User: Which surface of the target, an alphaproteobacterial antitoxin VbhA domain-containing protein, does this antibody Fv cover?

Target: MPKSVYDRGLLKPADIAKLQRVFDEACRRREASPDSAEAREIALNLLALHNAGMIEEDMLMEAVGFRRLEPKSA

Starting Fv: VH: QVQLQQSGPELVRPGASVKISCKASGYDFTEYLMNWVKQRPGQGLEWIGWIITASGNTKYNEKFKGKATLTVDKSSSTAFMQLSSLTSEDSAVYFCATQSLYGIDYWGQGTTVTVSS VL: DIVMTQAAFSNPVTLGTSASISCRSSKSLLSSNGDSLLYWYLQRPGQSPQLLIYRASNRASGVPDRFSGSGSGTDFALRISRVEAEDVGVYYCGQTLQLPLTFGTGTKLELK

Predicted complex (target, then binder):
Amino acid sequence: MPKSVYDRGLLKPADIAKLQRVFDEACRRREASPDSAEAREIALNLLALHNAGMIEEDMLMEAVGFRRLEPKSA
Amino acid sequence: QVQLQQSGPELVRPGASVKISCKASGYDFTEYLMNWVKQRPGQGLEWIGWIITASGNTKYNEKFKGKATLTVDKSSSTAFMQLSSLTSEDSAVYFCATQSLYGIDYWGQGTTVTVSS
Amino acid sequence: DIVMTQAAFSNPVTLGTSASISCRSSKSLLSSNGDSLLYWYLQRPGQSPQLLIYRASNRASGVPDRFSGSGSGTDFALRISRVEAEDVGVYYCGQTLQLPLTFGTGTKLELK
């Protein structure tokens, strides 16, 4: 990860813990393993939301926590 | 120098669709989400939604679900908003705007959409 | 939705004097981190909005120190000391505590 993403705002230990909690719960809701492409997408979304100053854990969860709809014909 | 350059004004008929572009420069496009905001003449600002440019993930104000569709082209650093089934209520100035830890801080110049019968 | 309330007009002001613009939210904007997630924007005639104040009291980069924000929770104010002609426009407050993001209806600053 580029350090410039983290350096654009103060990333405190409490912020890291919050992002980790939201990431874990979002993965659980979407049934995504931590090594999956979907988990990587959740992480990217959370970093962008953090960079946008989204502080509230419930707001972060609302933004990334959707249960995935089944794909139509793949 | 951060810049958001929006496409030019649109004059359209009721029932049509329009697609507004917002080209970003001067920052890493994928590091920040893009908001879209509506302003009717003499009215305030309404948040339409945002798109997370890195993933294409979107959130919409419930009021605009089915009206607005947000997309991005990462290779051209451009965000798009499509408005469908246009009515006179959709006549407005539309802005794209970045959001950072310091709020909604850089705004495009606005795109005027005029829906006339 | 969080409703942001502003008066449509400020009291007209003379150049070089101060002005104050109020904003009230229907719910507390106090976040779990202790910040009030309230933002002030200025839209000058014919221009796009410009961020002035973030998190109630912090000036955005490049904003003159004659602009200051105050308040917490539900009641907020933007103060402009030594008003200049370029300060004429519509001032909006906005919140990022919850979705949908919402703005006040705007307060027009007028000169006498």

Reply: Mainly the helical stretches around N45 to A52 and M59 to A63, plus the loop between them. Numbering is sequential along each chain, and binder residues are marked heavy or light. Structures and binding verdicts alike are computed, not measured.

User: Heavy Y32 hydrogen-bonds to target R8 and touches N51, while heavy I52 rests on target N45 and L49. Evaluate heavy Y32F+I52E.

Reply: Predicted affinity decreases, and no reliable pose emerges. Losing the hydroxyl or putting a charge beside target L49 could be responsible.

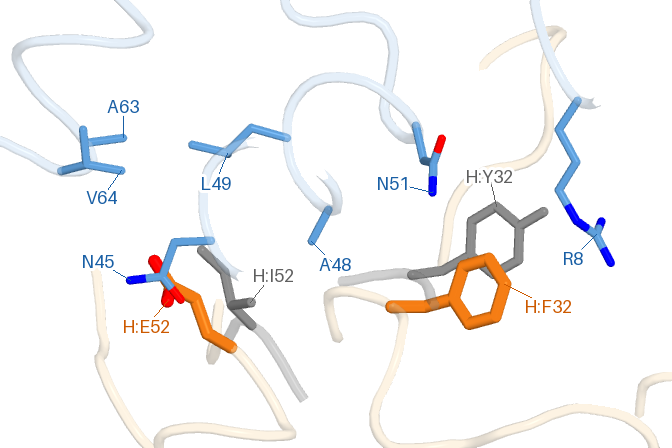
Heavy Y32F+I52E overlaid on the earlier pose, with old side chains gray, new ones orange, and target residues including R8, N45 and L49 blue. Each close-up shows one of several predicted models, with close polar atoms joined by dashes; the text counts only contacts that most of the models share.

User: Heavy S55 in CDR-H2 hydrogen-bonds to target N45. If I introduce heavy S55T, does binding go down?

Reply: No, predicted binding rises sharply, making this the running best. Threonine keeps the bond and packs against target E41, L44 and N45, probably thanks to its extra methyl group.

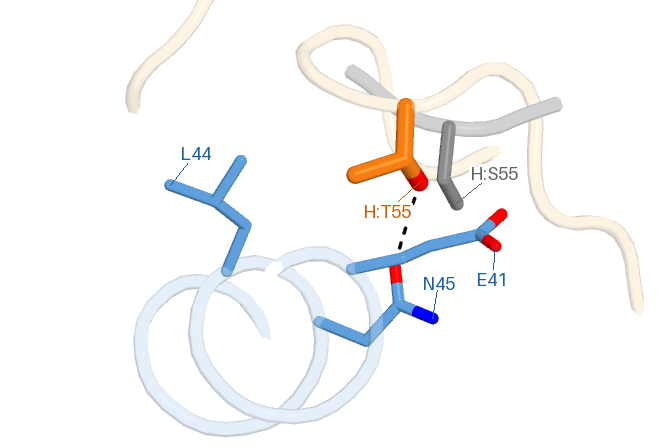
Heavy S55T beside target E41, L44 and N45.

User: Heavy S100 grazes target N51, A52 and G53. With heavy T55S+S100V, undoing that threonine, would binding get stronger?

Reply: No, it is predicted to weaken greatly, with no dependable pose. The reversion presumably surrenders the added packing, and valine's own effect is unclear.

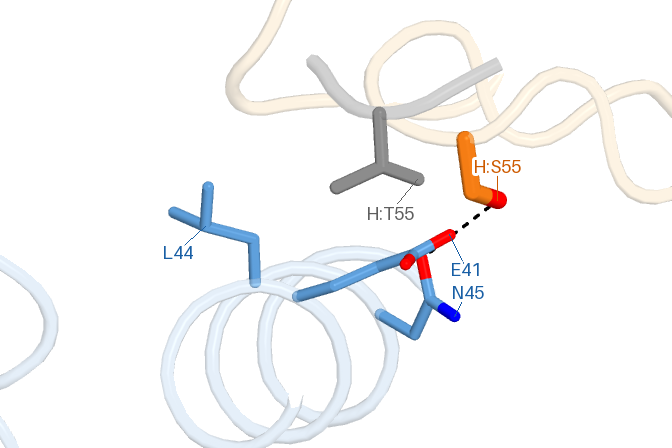
Heavy T55S beside target E41, L44 and N45.

User: Heavy Q99 in CDR-H3 hydrogen-bonds to target A52's backbone, and light D35 brushes target I55. Would heavy Q99L + light D35F be a gain or a loss?

Reply: A large predicted loss, leaving the pose uncertain. Leucine's side chain cannot make that bond, though the bulky phenylalanine may also contribute.

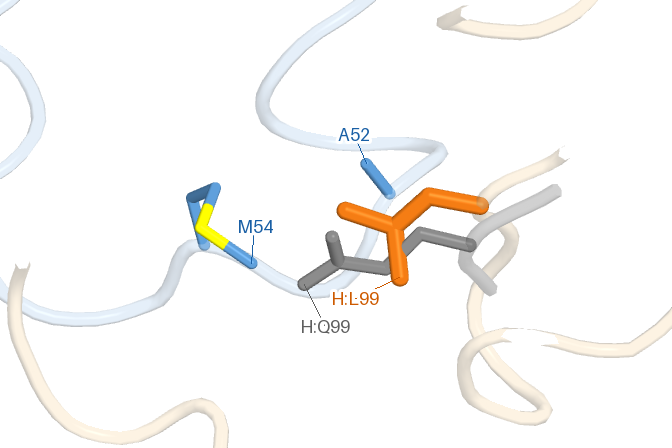
Heavy Q99L near target A52 and M54.

User: Heavy N57 lies against target N45, and light L101 just reaches target M59. Is heavy N57D + light L101V harmful or helpful?

Reply: Very harmful, the prediction suggests, and no convincing complex forms. Aspartate may be costly to shield from water, but neither mutation is tested alone.

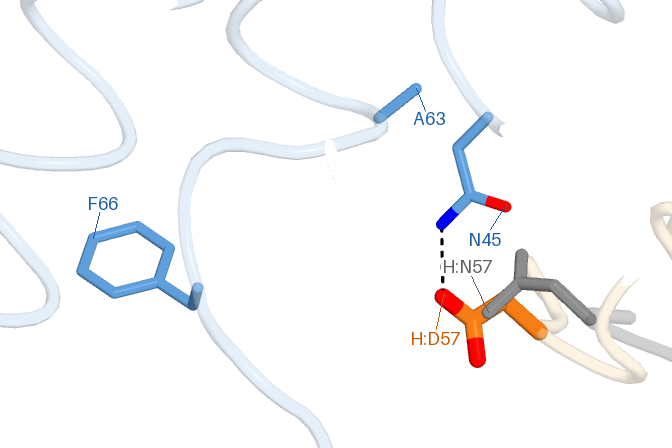
Heavy N57D with target N45, A63 and F66.

User: Heavy E31 forms a salt bridge with target R8 and a backbone hydrogen bond to N51. Light L99 in CDR-L3 meets target M59 and E62. Does heavy E31D + light L99F reduce the binder's hold?

Reply: No, the modelled hold becomes firmer, and both mutations carry forward. Heavy D31 has no stable partner, but light F99 extends to target A63. Heavy K59 trades a bond to target E62's backbone for a salt bridge, heavy N57 bonds to target A63's backbone, and heavy L33 meets target L49. The ring's broader packing plausibly helps.

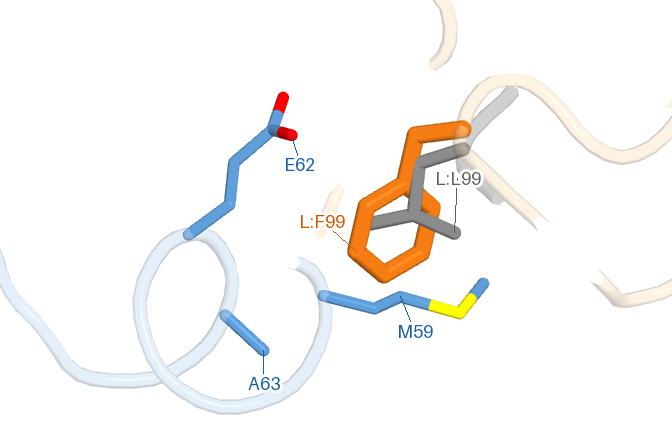
Light L99F near target M59, E62 and A63, with the old binder overlaid on the new pose.

User: Light S31 touches target I55, and light L101 skims target M59. Evaluate light S31A+L101Y.

Reply: Predicted affinity increases, so both join the running best. Alanine stays on target I55, while tyrosine only grazes M54 and M59. Heavy W50 shifts from target M54 to A63, and light F99 picks up M54. This repacking may help, as may giving I55 a less polar neighbor.

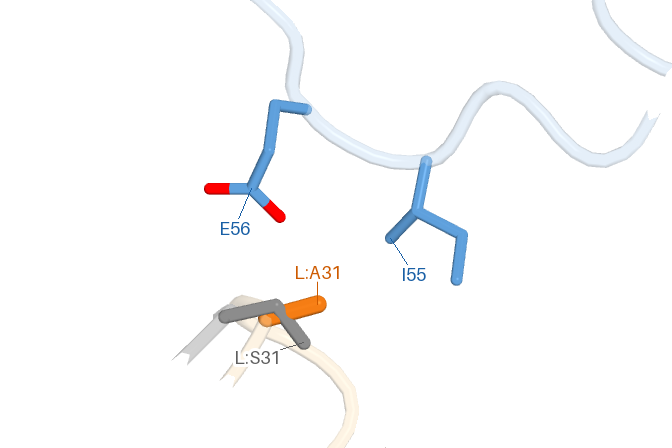
Light S31A beside target I55 and E56.

User: Heavy L101 contacts target R8 and N51, pairing backbones with the latter, and light N33 sits on target I55. If I introduce heavy L101T + light N33I, does binding go down?

Reply: Yes, it drops steeply in the prediction. Isoleucine keeps the I55 contact, but threonine scarcely reaches the target. Heavy N57 and Q99 lose their bonds to the target backbone, and light A31 leaves I55. Leucine may help seat CDR-H3.

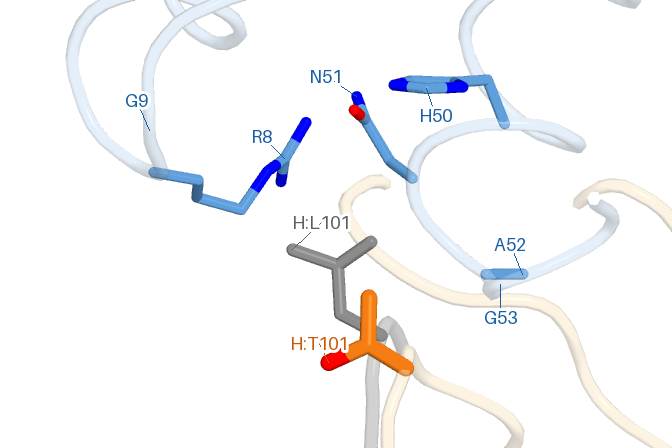
Heavy L101T near target R8, N51, A52 and G53.

User: Heavy I52 covers target N45 and L49, and light F99 covers target M54, M59 and E62. With heavy I52E + light F99P, would binding get stronger?

Reply: No, it is expected to weaken severely, and the pose is unresolved. Both mutations probably sacrifice nonpolar packing, and proline could also distort CDR-L3.

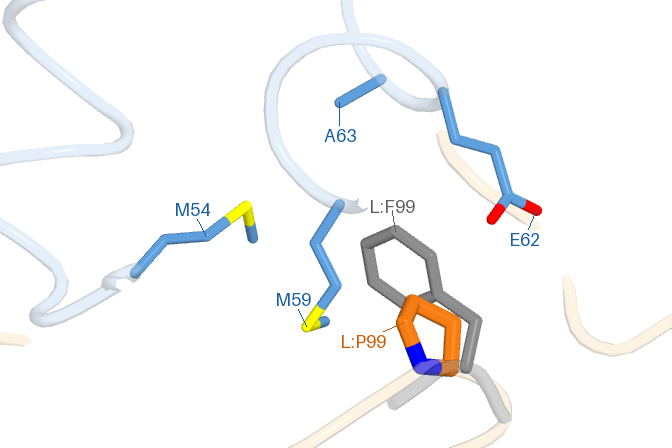
Light F99P overlaid on the earlier pose, near target M54, M59, E62 and A63.

User: Light N33 still leans on target I55. Would light N33G alone be a gain or a loss?

Reply: A predicted loss. Glycine makes no lasting contact, suggesting that the side chain provides useful packing or steadies CDR-L1.

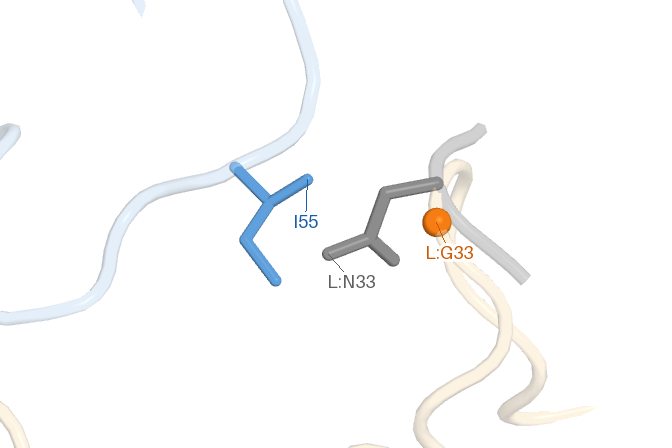
Light N33G beside target I55.

User: Heavy S100 skirts target N51 to G53, and light D35 hardly meets target I55. Is heavy S100D + light D35Y harmful or helpful?

Reply: Harmful, by the prediction. Tyrosine now packs against I55 and aspartate remains peripheral, so the contacts do not explain the decline.

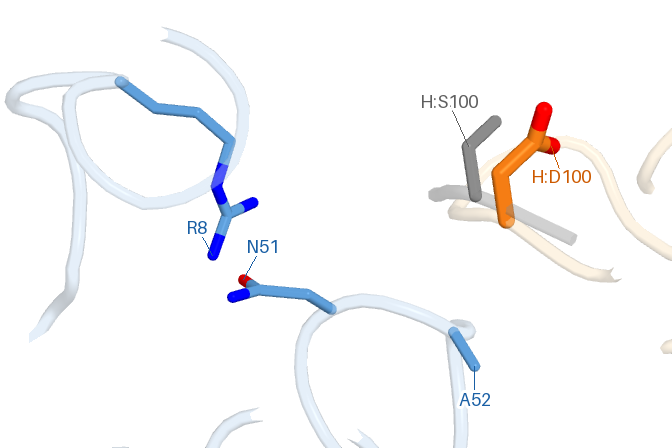
Heavy S100D near target R8, N51 and A52.

User: Heavy L33 nestles against target L49 and A52, with light D35 at the edge of target I55. Does heavy L33R + light D35E reduce the hold?

Reply: Yes, the computed hold is much reduced, without a trustworthy pose. A long, charged arginine on that nonpolar patch seems likelier to blame than the conservative glutamate.

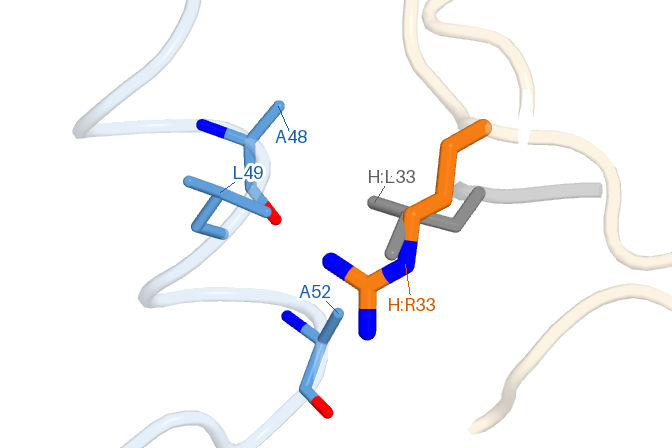
Heavy L33R overlaid on the earlier pose, near target A48, L49 and A52.

User: Evaluate heavy I52M + light F99M, replacing the isoleucine on target N45 and L49 and the ring on target M54, M59 and E62.

Reply: Predicted affinity decreases greatly. Heavy M52 keeps its partners and adds target A63, but light M99 retains only target M59. Both remain hydrophobic, so shape and rigidity probably matter too.

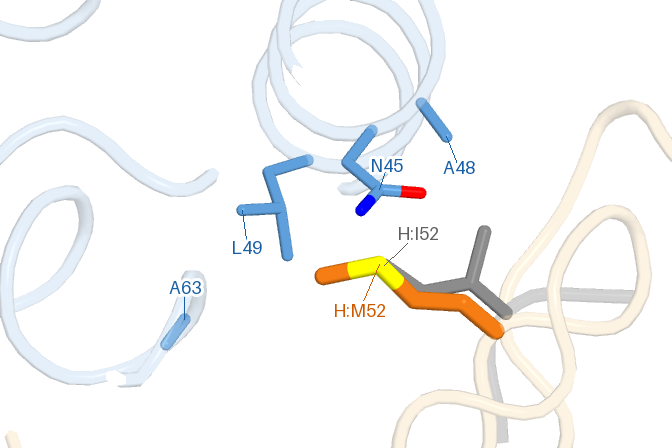
Heavy I52M among target N45, A48, L49 and A63.

User: Heavy T55 now touches target E41 and hydrogen-bonds to N45. If I introduce heavy T55F, does binding go down?

Reply: Yes, predicted binding drops. The ring packs against target L44 and N45, but the hydrogen bond disappears, as does heavy N57's bond to target A63. Since threonine also beats serine, this site seems to favor a hydroxyl combined with modest bulk.

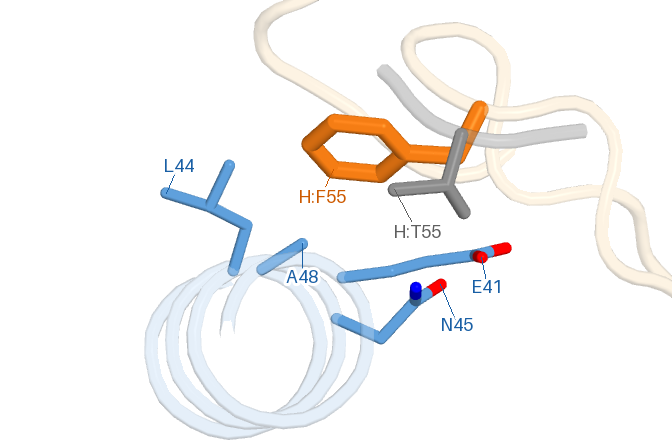
Heavy T55F beside target E41, L44, N45 and A48.

User: Heavy I52 still contacts target N45 and L49, and heavy K59 pairs with target E62. With heavy I52V+K59L, would binding get stronger?

Reply: No, modelled binding stays about the same, and the running best stands. Both new residues make only marginal contact. The pose shifts, which might offset the lost packing and salt bridge.

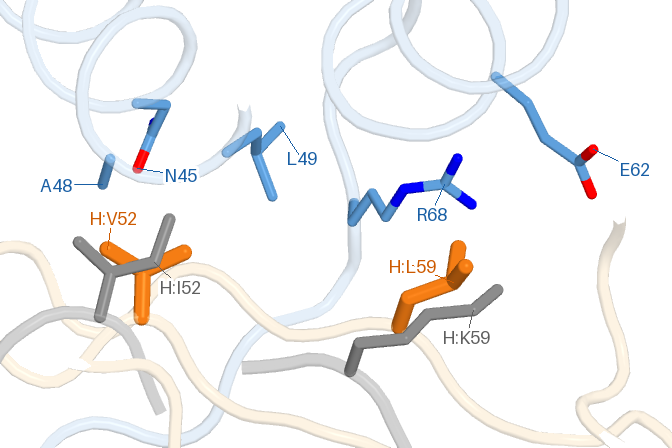
Heavy I52V+K59L near target N45, L49 and E62.

User: Heavy D31 brushes target K3 and N51, while light F99 spans target M54, M59 and E62. Would heavy D31E + light F99S be a gain or a loss?

Reply: A large predicted loss. Glutamate merely grazes target N51, without recovering its salt bridge, and serine hardly reaches M59. Heavy W50 regains target M54, but that apparently cannot replace the ring.

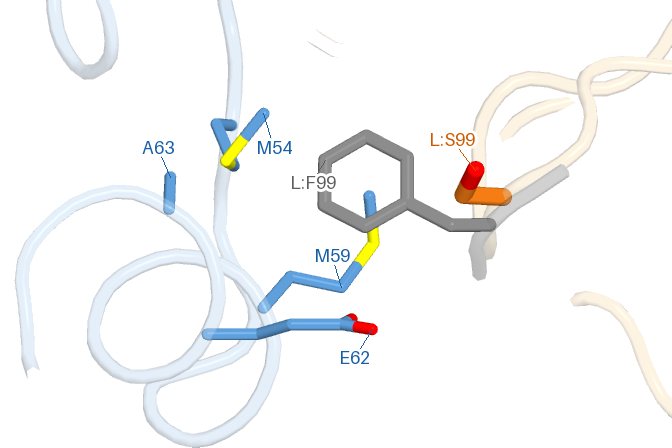
Light F99S facing target M54, M59, E62 and A63.

User: Heavy Y32 now lacks a stable target contact, and light L37 rests on target I55. Is heavy Y32K + light L37M harmful or helpful?

Reply: Helpful, according to the prediction, and both are kept. Lysine finds no steady partner and methionine stays on I55, so the contacts leave the gain unexplained.

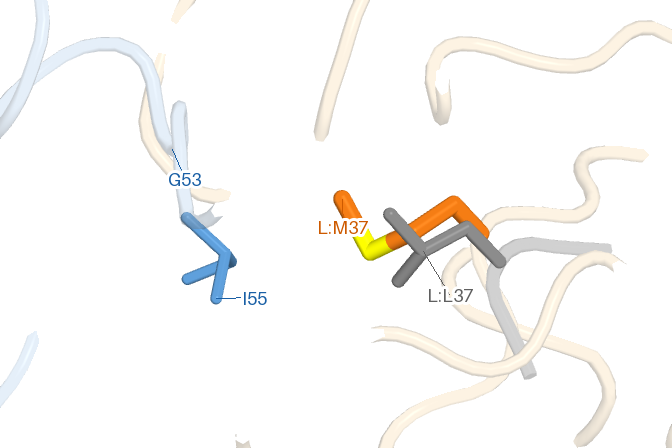
Light L37M beside target G53 and I55.

User: Which design is best overall?

Reply: The one carrying heavy E31D+Y32K+S55T and light S31A+L37M+L99F+L101Y. It is predicted to bind far better than the start, with a confidently modelled interface.

Final Fv: VH: QVQLQQSGPELVRPGASVKISCKASGYDFTDKLMNWVKQRPGQGLEWIGWIITATGNTKYNEKFKGKATLTVDKSSSTAFMQLSSLTSEDSAVYFCATQSLYGIDYWGQGTTVTVSS VL: DIVMTQAAFSNPVTLGTSASISCRSSKSLLASNGDSMLYWYLQRPGQSPQLLIYRASNRASGVPDRFSGSGSGTDFALRISRVEAEDVGVYYCGQTLQFPYTFGTGTKLELK

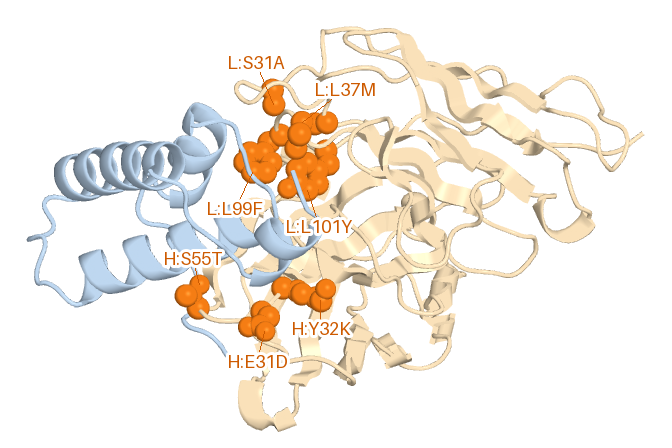
The final complex, with the target pale blue, the binder pale orange and side chains that differ from the start as orange spheres.

User: What does this target want from a binder?

Reply: The predictions favor threonine at heavy 55, bonding to target N45, which is the one gain traced to a single mutation. They also favor nonpolar cover for target L49 from heavy L33, W50 and I52, and an aromatic ring at light 99 across target M54, M59, E62 and A63. Light A31, N33 and M37 surround target I55, while heavy Q99 and L101 hydrogen-bond to the target backbone at A52 and N51.

They disfavor a bulky ring at heavy 55 and glycine at light 33. Less certainly, because the mutations come in pairs, they argue against charge at heavy 33, 52 or 57, replacing heavy Q99 or L101, and giving up the ring at light 99.